# A nanobody against a staphylococcal heavy-metal-associated domain

Our target was a heavy-metal-associated domain-containing protein from Staphylococcus, or possibly one domain of it.

Here is its sequence: MQIDRVFVEGLDEEQQRTDLTQRLNHMIGVKGVSIDGHLQCVTLKYETPMNLNTLEKEIYDAGFKVLRTVKGEITNE

And here is the starting nanobody: DVQLVESGGGLVQPGGSLRLSCAASESGYVRGMMAWYRQGPGEQRELVAVILESDSTLYADSVKGRFTISRDNAKNMVYLLMSNLRPEDTAVYYCNRGSGDPWGQGTQVTVSS

A model of the two together, with the target as the first chain:
């Protein structure tokens, strides 16, 4: 089970966040999607063979811009 | 709602080959993302192979190079070609899209040592 974070431009509206959440949850192998609107950060929980590159492409194909990715769970700093 | 029917399983010796089939009841259904899962005795169901809408494929490390997922949109079928089978491949195999979809009965693959 992998947990990664993707920072995305264009998640200003709640409906955009809801739509992207639903789109990603329908991807095979995705087990959880959480979006923090303040951080513009998508947290993805997924199982192999699903992978981050494929999920990033889906975010891009949905019309959003991926700024950067962080592998692993977001931890308190 | 869509019905998914798996077939093609059976008893095979180690090193053997099988082709599994998955028939979908709704036309056009297999054009979307499709996957094969398996569940061995006393195990949790695991994702084995994925075919994306783009026809790109993903495989679990344990089957990479031995299994091939494919589909025939005209026949509304998804396939899993399994070669060089091992006893640890023994499981009930299911085609599905994951969460939210009904699961079929699956098809039993048994690889005798």
């Amino acid at each position: 089970m992998q947990i990664d974070r993707v920072f995305v431009e264009g998640l200003d509206e709640e409906q955009q966040r809801t739509d992207l959440t639903q789109r990603l949850n329908h991807m095979i192998g995705v087990k959880g999607v959480s979006i923090d609107g303040h951080l513009q950060c998508v947290t993805l929980k997924y199982e192999t063979p699903m992978n981050l590159n494929t999920l990033e492409k889906e975010i891009y194909d949905a019309g959003f811009k991926v700024l950067r990715t962080v592998k692993g769970e977001i931890t308190n700093e | 709602d869509v019905q998914l029917v798996e077939s093609g399983g059976g008893l095979v010796q180690p090193g053997g080959s099988l082709r599994l089939s998955c028939a979908a009841s709704e036309s056009g259904y297999v054009r979307g993302m499709m996957a094969w899962y398996r569940q061995g005795p006393g195990e949790q169901r695991e994702l084995v192979a994925v075919i994306l809408e783009s026809d790109s494929t993903l495989y679990a490390d344990s089957v990479k190079g031995r299994f091939t997922i494919s589909r025939d949109n005209a026949k509304n079928m998804v396939y899993l070609l399994m070669s060089n089978l091992r006893p640890e491949d023994t499981a009930v195999y299911y085609c599905n899209r994951g969460s939210g979809d009904p699961w079929g009965q699956g098809t039993q693959v048994t690889v005798s040592s």

The site centred on two target loops, one carrying Met27, Ile28 and Gly29, the other Pro49, Met50 and Asn51. Around them lay helix residues Asn25, His26 and Thr54, and strand residues Glu47 and Thr48. I number each chain sequentially, without an antibody scheme.

A script chose the mutations, and each round started from the working design, the best one so far. Every structure and outcome reflects how a computer model saw the interface, and none was measured at the bench.

## The CDRs facing the two target loops

Round one made M33Q in CDR1, where the nanobody's methionine lay against the target's Met27 and Ile28. Computed binding went up, and this became the working design. Gln33 kept both contacts and added hydrogen bonds to the target backbone at His26 and Ile28, although the nanobody's Ala35 eased away from Ile28. Glutamine has roughly methionine's reach, so it probably filled the same space while its amide satisfied exposed backbone groups.

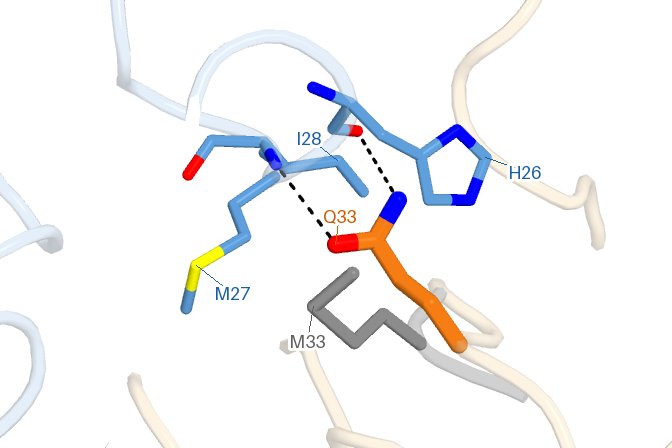
M33Q beside target His26, Met27 and Ile28, with the old side chain gray, the new one orange and target residues blue. Dashes in these pictures mark polar contacts in a single prediction; the text follows the consensus of the predictions, so the two can differ.

Round two tried G98L in CDR3, at a glycine that only grazed the target's Ile28. Computed binding fell sharply, and glycine stayed. The leucine did reach the target's His26, and the nanobody's Ala35 settled back against Ile28. Those added contacts don't explain the loss, but the loop may have needed glycine's flexibility or small size.

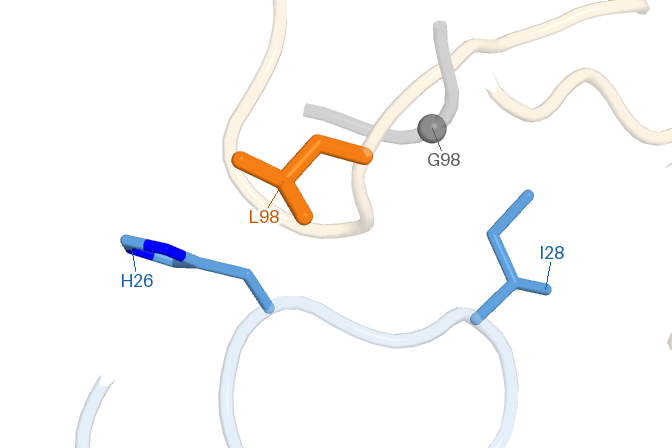
G98L with target His26 and Ile28.

Next came L58F in CDR2, where leucine rested on the target's Pro49 and Met50. The result was a large drop in computed binding, so Leu58 remained. The variant could not be placed reliably on the target. Phenylalanine is hydrophobic too, but its flat, rigid ring may have fitted this surface poorly.

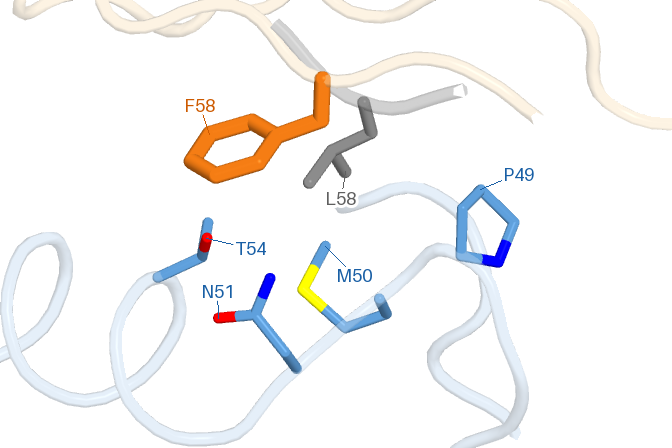
L58F with target Pro49, Met50, Asn51 and Thr54.

In round four, Q33I replaced the glutamine that hydrogen-bonded to the target's His26 and Ile28. Computed binding went far down, and the mutation was discarded. No dependable binding arrangement emerged. Isoleucine has no side-chain hydrogen bonds to offer, but the original methionine managed without them, so a shorter, branched shape probably hurt as well.

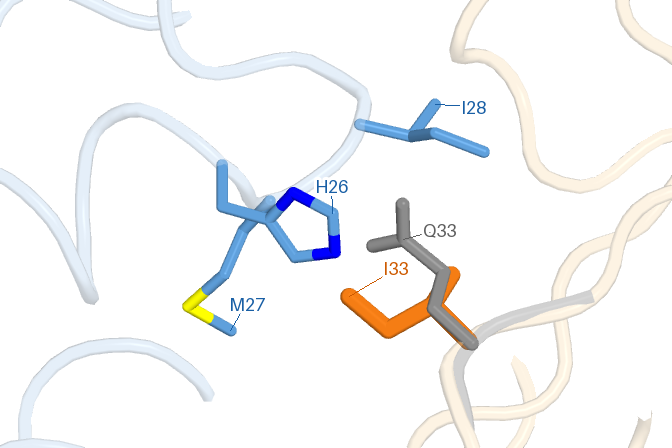
Q33I laid onto the earlier design's pose, with target His26, Met27 and Ile28.

Round five made R97Y in CDR3, where arginine brushed the target's Ile28. Computed binding held about level, and Arg97 was retained. Tyrosine made similarly faint contact, which suggests that neither side chain contributed much to the interface.

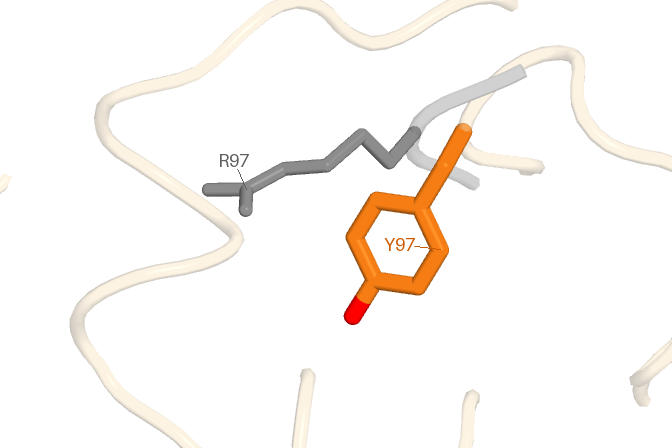
R97Y, with no target residue close enough to be drawn.

With L58A, round six shortened the leucine lying across the target's Pro49 and Met50. This sent computed binding steeply down, and leucine stayed. The model found no convincing placement. Alanine presumably left that hydrophobic patch uncovered, and taken with phenylalanine, it pointed to a need for a particular size and shape.

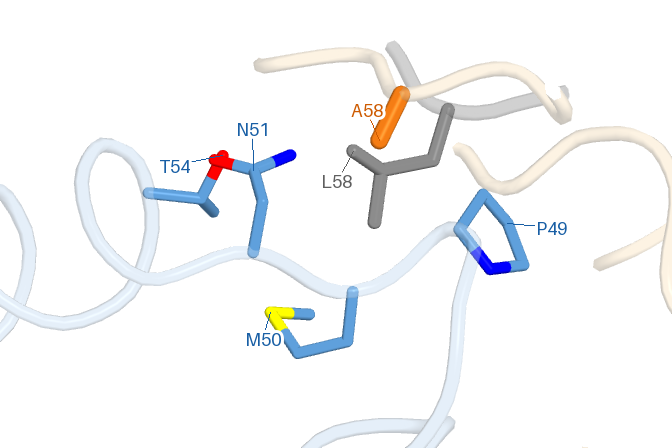
L58A with target Pro49, Met50, Asn51 and Thr54.

## Around the target's Ile28

Round seven tried A35G in CDR1, at an alanine now only skimming the target's Ile28. Computed binding rose, and Gly35 joined Gln33 in the working design. Glycine's contact was just as marginal, so the contacts offer no clear explanation. Removing the methyl group may have let neighbouring side chains settle around Ile28.

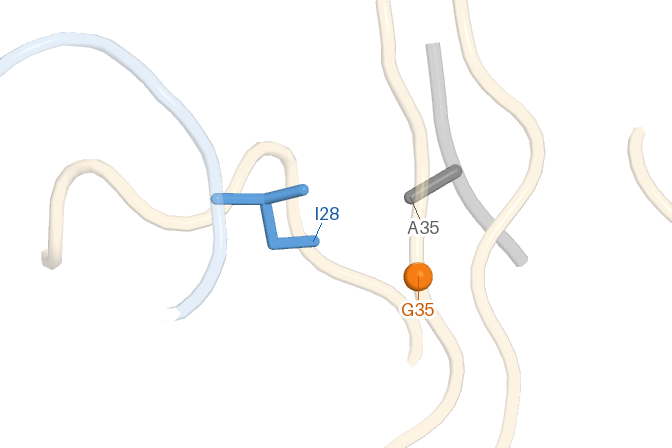
A35G with target Ile28.

Round eight combined Q33I, E53D and G98S. The nanobody's Gln33 bonded to the target backbone, Glu53 in CDR2 had no lasting contact, and Gly98 lightly met the target's Ile28. Computed binding plunged, and none of these was kept. The variant's position on the target was uncertain. Q33I had been damaging alone and could account for this, leaving the other two mutations unresolved.

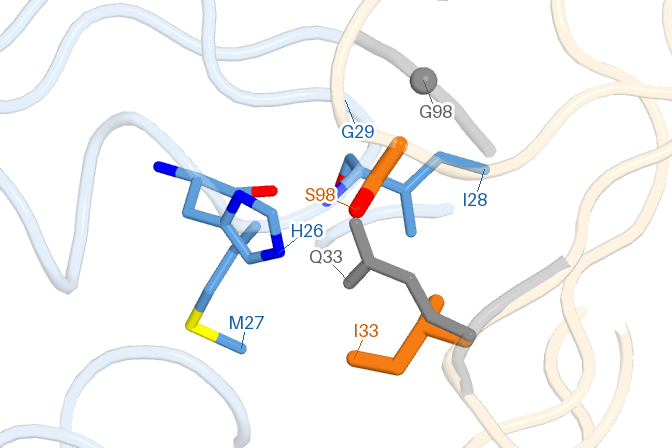
Q33I and G98S laid onto the earlier design's pose, with target His26 through Gly29.

In round nine, G35D put aspartate where glycine had scarcely reached the target's Ile28. Computed binding went down a long way, so Gly35 stayed. No reliable complex was predicted. Since glycine had outperformed even alanine, space was probably tight, and a charge beside a hydrophobic residue would be costly to bury.

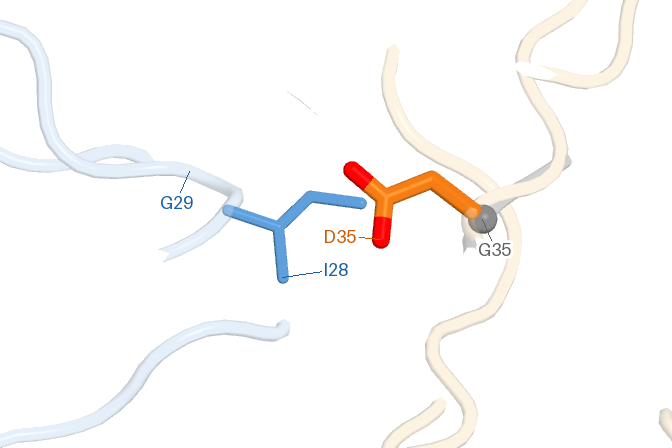
G35D laid onto the earlier design's pose, with target Ile28 and Gly29.

## Across the site, from His26 to Met50

Round ten brought Q33H, L58W and R97I together. On the target, the glutamine had bonded to His26 and Ile28, the leucine had covered Pro49 and Met50, and the arginine had grazed Ile28. A steep fall in computed binding left the working design unchanged. The model could not settle on a placement. Rings at positions 33 and 58 may both have fitted badly, but we cannot assign the loss to one mutation.

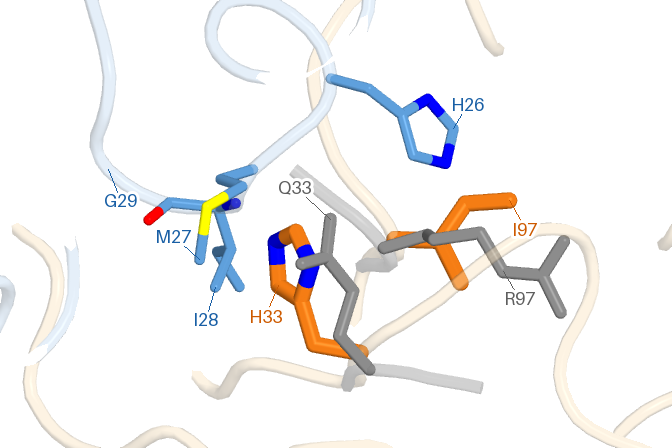
Q33H and R97I laid onto the earlier design's pose, with target His26 through Gly29.

Round eleven made Y59F in CDR2, at a tyrosine in glancing contact with the target's Pro49. Computed binding was essentially unchanged, and tyrosine stayed. Phenylalanine touched Pro49 just as lightly, so the hydroxyl group seemed to matter little.

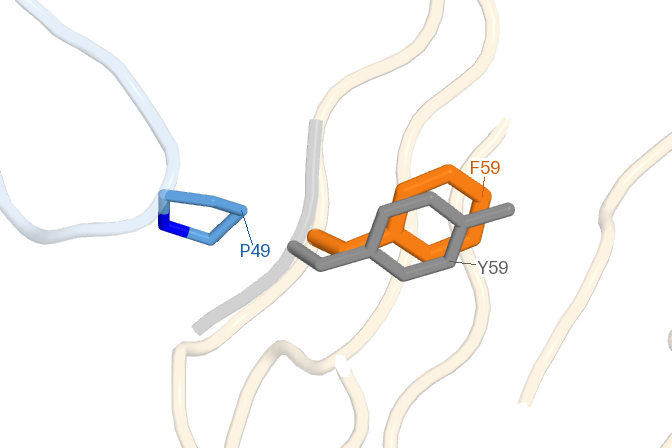
Y59F with target Pro49.

Round twelve combined V30T, Q33I and E53D. Of the nanobody residues replaced, only Gln33 steadily engaged the target, along His26 to Ile28. Computed binding dropped heavily, and all three mutations were set aside. There was no trustworthy arrangement to inspect, though losing the glutamine was again the likeliest cause.

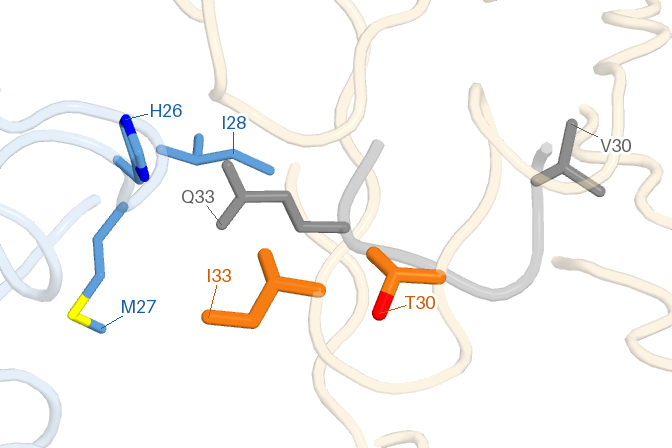
Q33I and V30T with target His26, Met27 and Ile28.

Round thirteen made R31S in CDR1, with S99Y and G100N in CDR3. None of the old residues had a persistent target contact. Computed binding went up, and all three mutations entered the working design. Tyr99 now lay against the target's His26, while Ser31 and Asn100 made no steady contact. An aromatic ring is a plausible partner for histidine, but S99Y was never tested alone, so the gain belongs to the set.

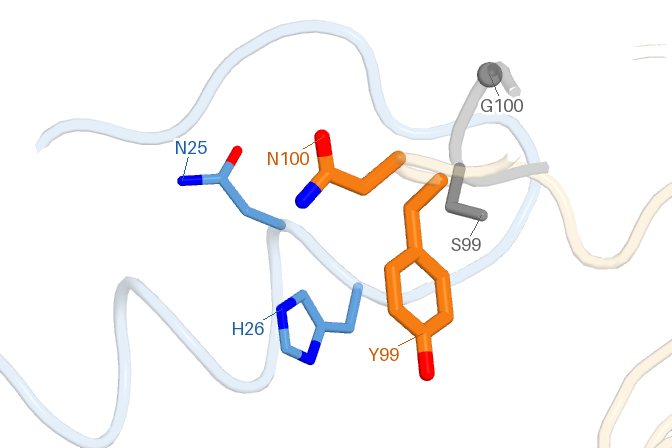
S99Y and G100N with target Asn25 and His26.

Round fourteen tested Q33I in this new background, where the glutamine still bonded to the target's His26 and Ile28. Computed binding sank sharply, and Gln33 was kept. The variant lacked a credible placement, suggesting that the added CDR3 contact could not compensate.

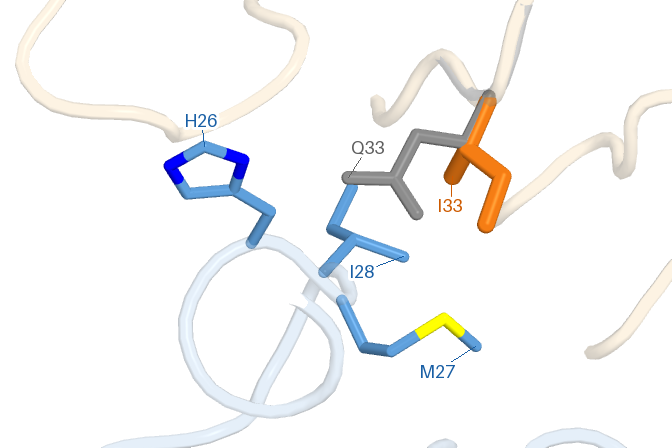
Q33I superimposed on the earlier design's pose, with target His26, Met27 and Ile28.

In round fifteen, L58P replaced the leucine spanning the target's Pro49 and Met50. Computed binding fell by a wide margin, and leucine remained. The new proline still met Pro49 but lost Met50. Its shorter reach was a likely cause, and its constrained backbone may also have disturbed CDR2.

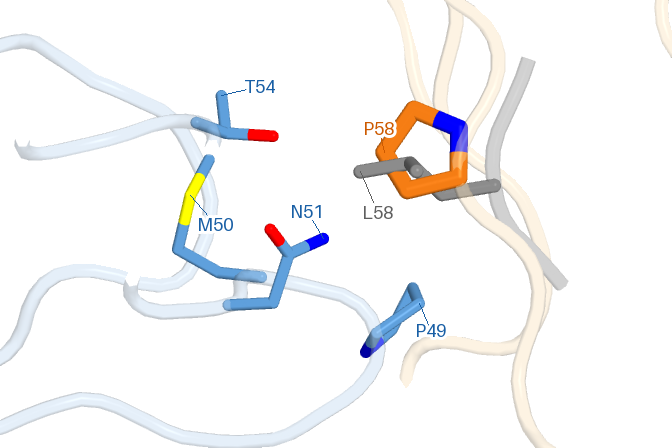
L58P with target Pro49, Met50, Asn51 and Thr54.

Round sixteen made Q33E, at the glutamine that rested on the target's Met27 and Ile28 and bonded to the nearby backbone. Computed binding went far down, so glutamine stayed. The model gave no firm position for this variant. Glutamate has nearly the same shape, but it is charged and cannot donate a side-chain hydrogen bond, which would make it a poor partner for backbone carbonyls.

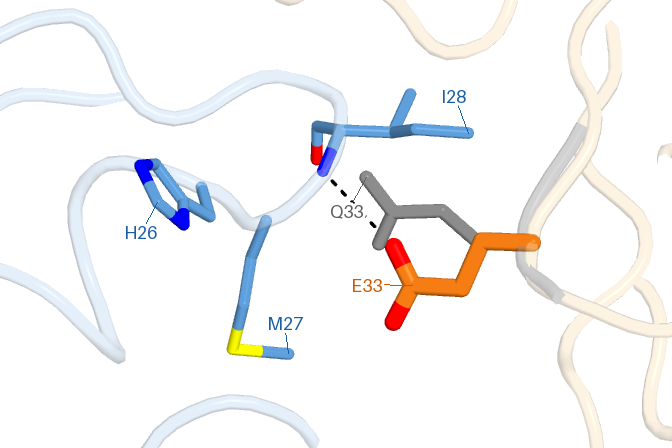
Q33E with target His26, Met27 and Ile28.

## The interface as a whole

The best design carried R31S, M33Q, A35G, S99Y and G100N. Its computed binding was far above that of the start, and its interface was predicted with confidence.

Here is that design: DVQLVESGGGLVQPGGSLRLSCAASESGYVSGQMGWYRQGPGEQRELVAVILESDSTLYADSVKGRFTISRDNAKNMVYLLMSNLRPEDTAVYYCNRGYNDPWGQGTQVTVSS

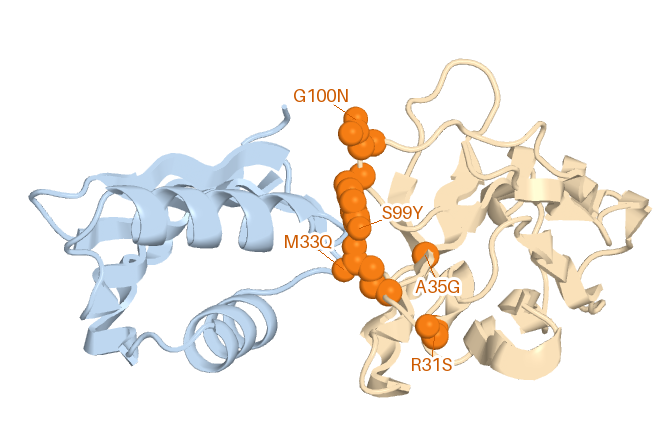
The whole final complex, with the target pale blue, the nanobody pale orange and side chains that differ from the start as orange spheres.

So what did this target want from a binder? The predictions favored glutamine at nanobody position 33, lying on the target's Met27 and Ile28 and hydrogen-bonding to the backbone of His26 and Ile28. They also favored leucine at 58, covering the target's Pro49 and Met50. The nanobody's Tyr37, Leu47 and Val50 gave Ile28 a hydrophobic surround, with Leu47 also reaching Pro49, although these positions were never varied. Glycine did best at 35, and Tyr99 met the target's His26 as part of a favorable trio.

The substitutions to avoid, on these predictions, were isoleucine or glutamate at 33, phenylalanine, alanine or proline at 58, aspartate at 35 and leucine at 98. Overall, the model favored closely fitted hydrophobic side chains over the two target loops, with a neutral amide to meet the exposed backbone.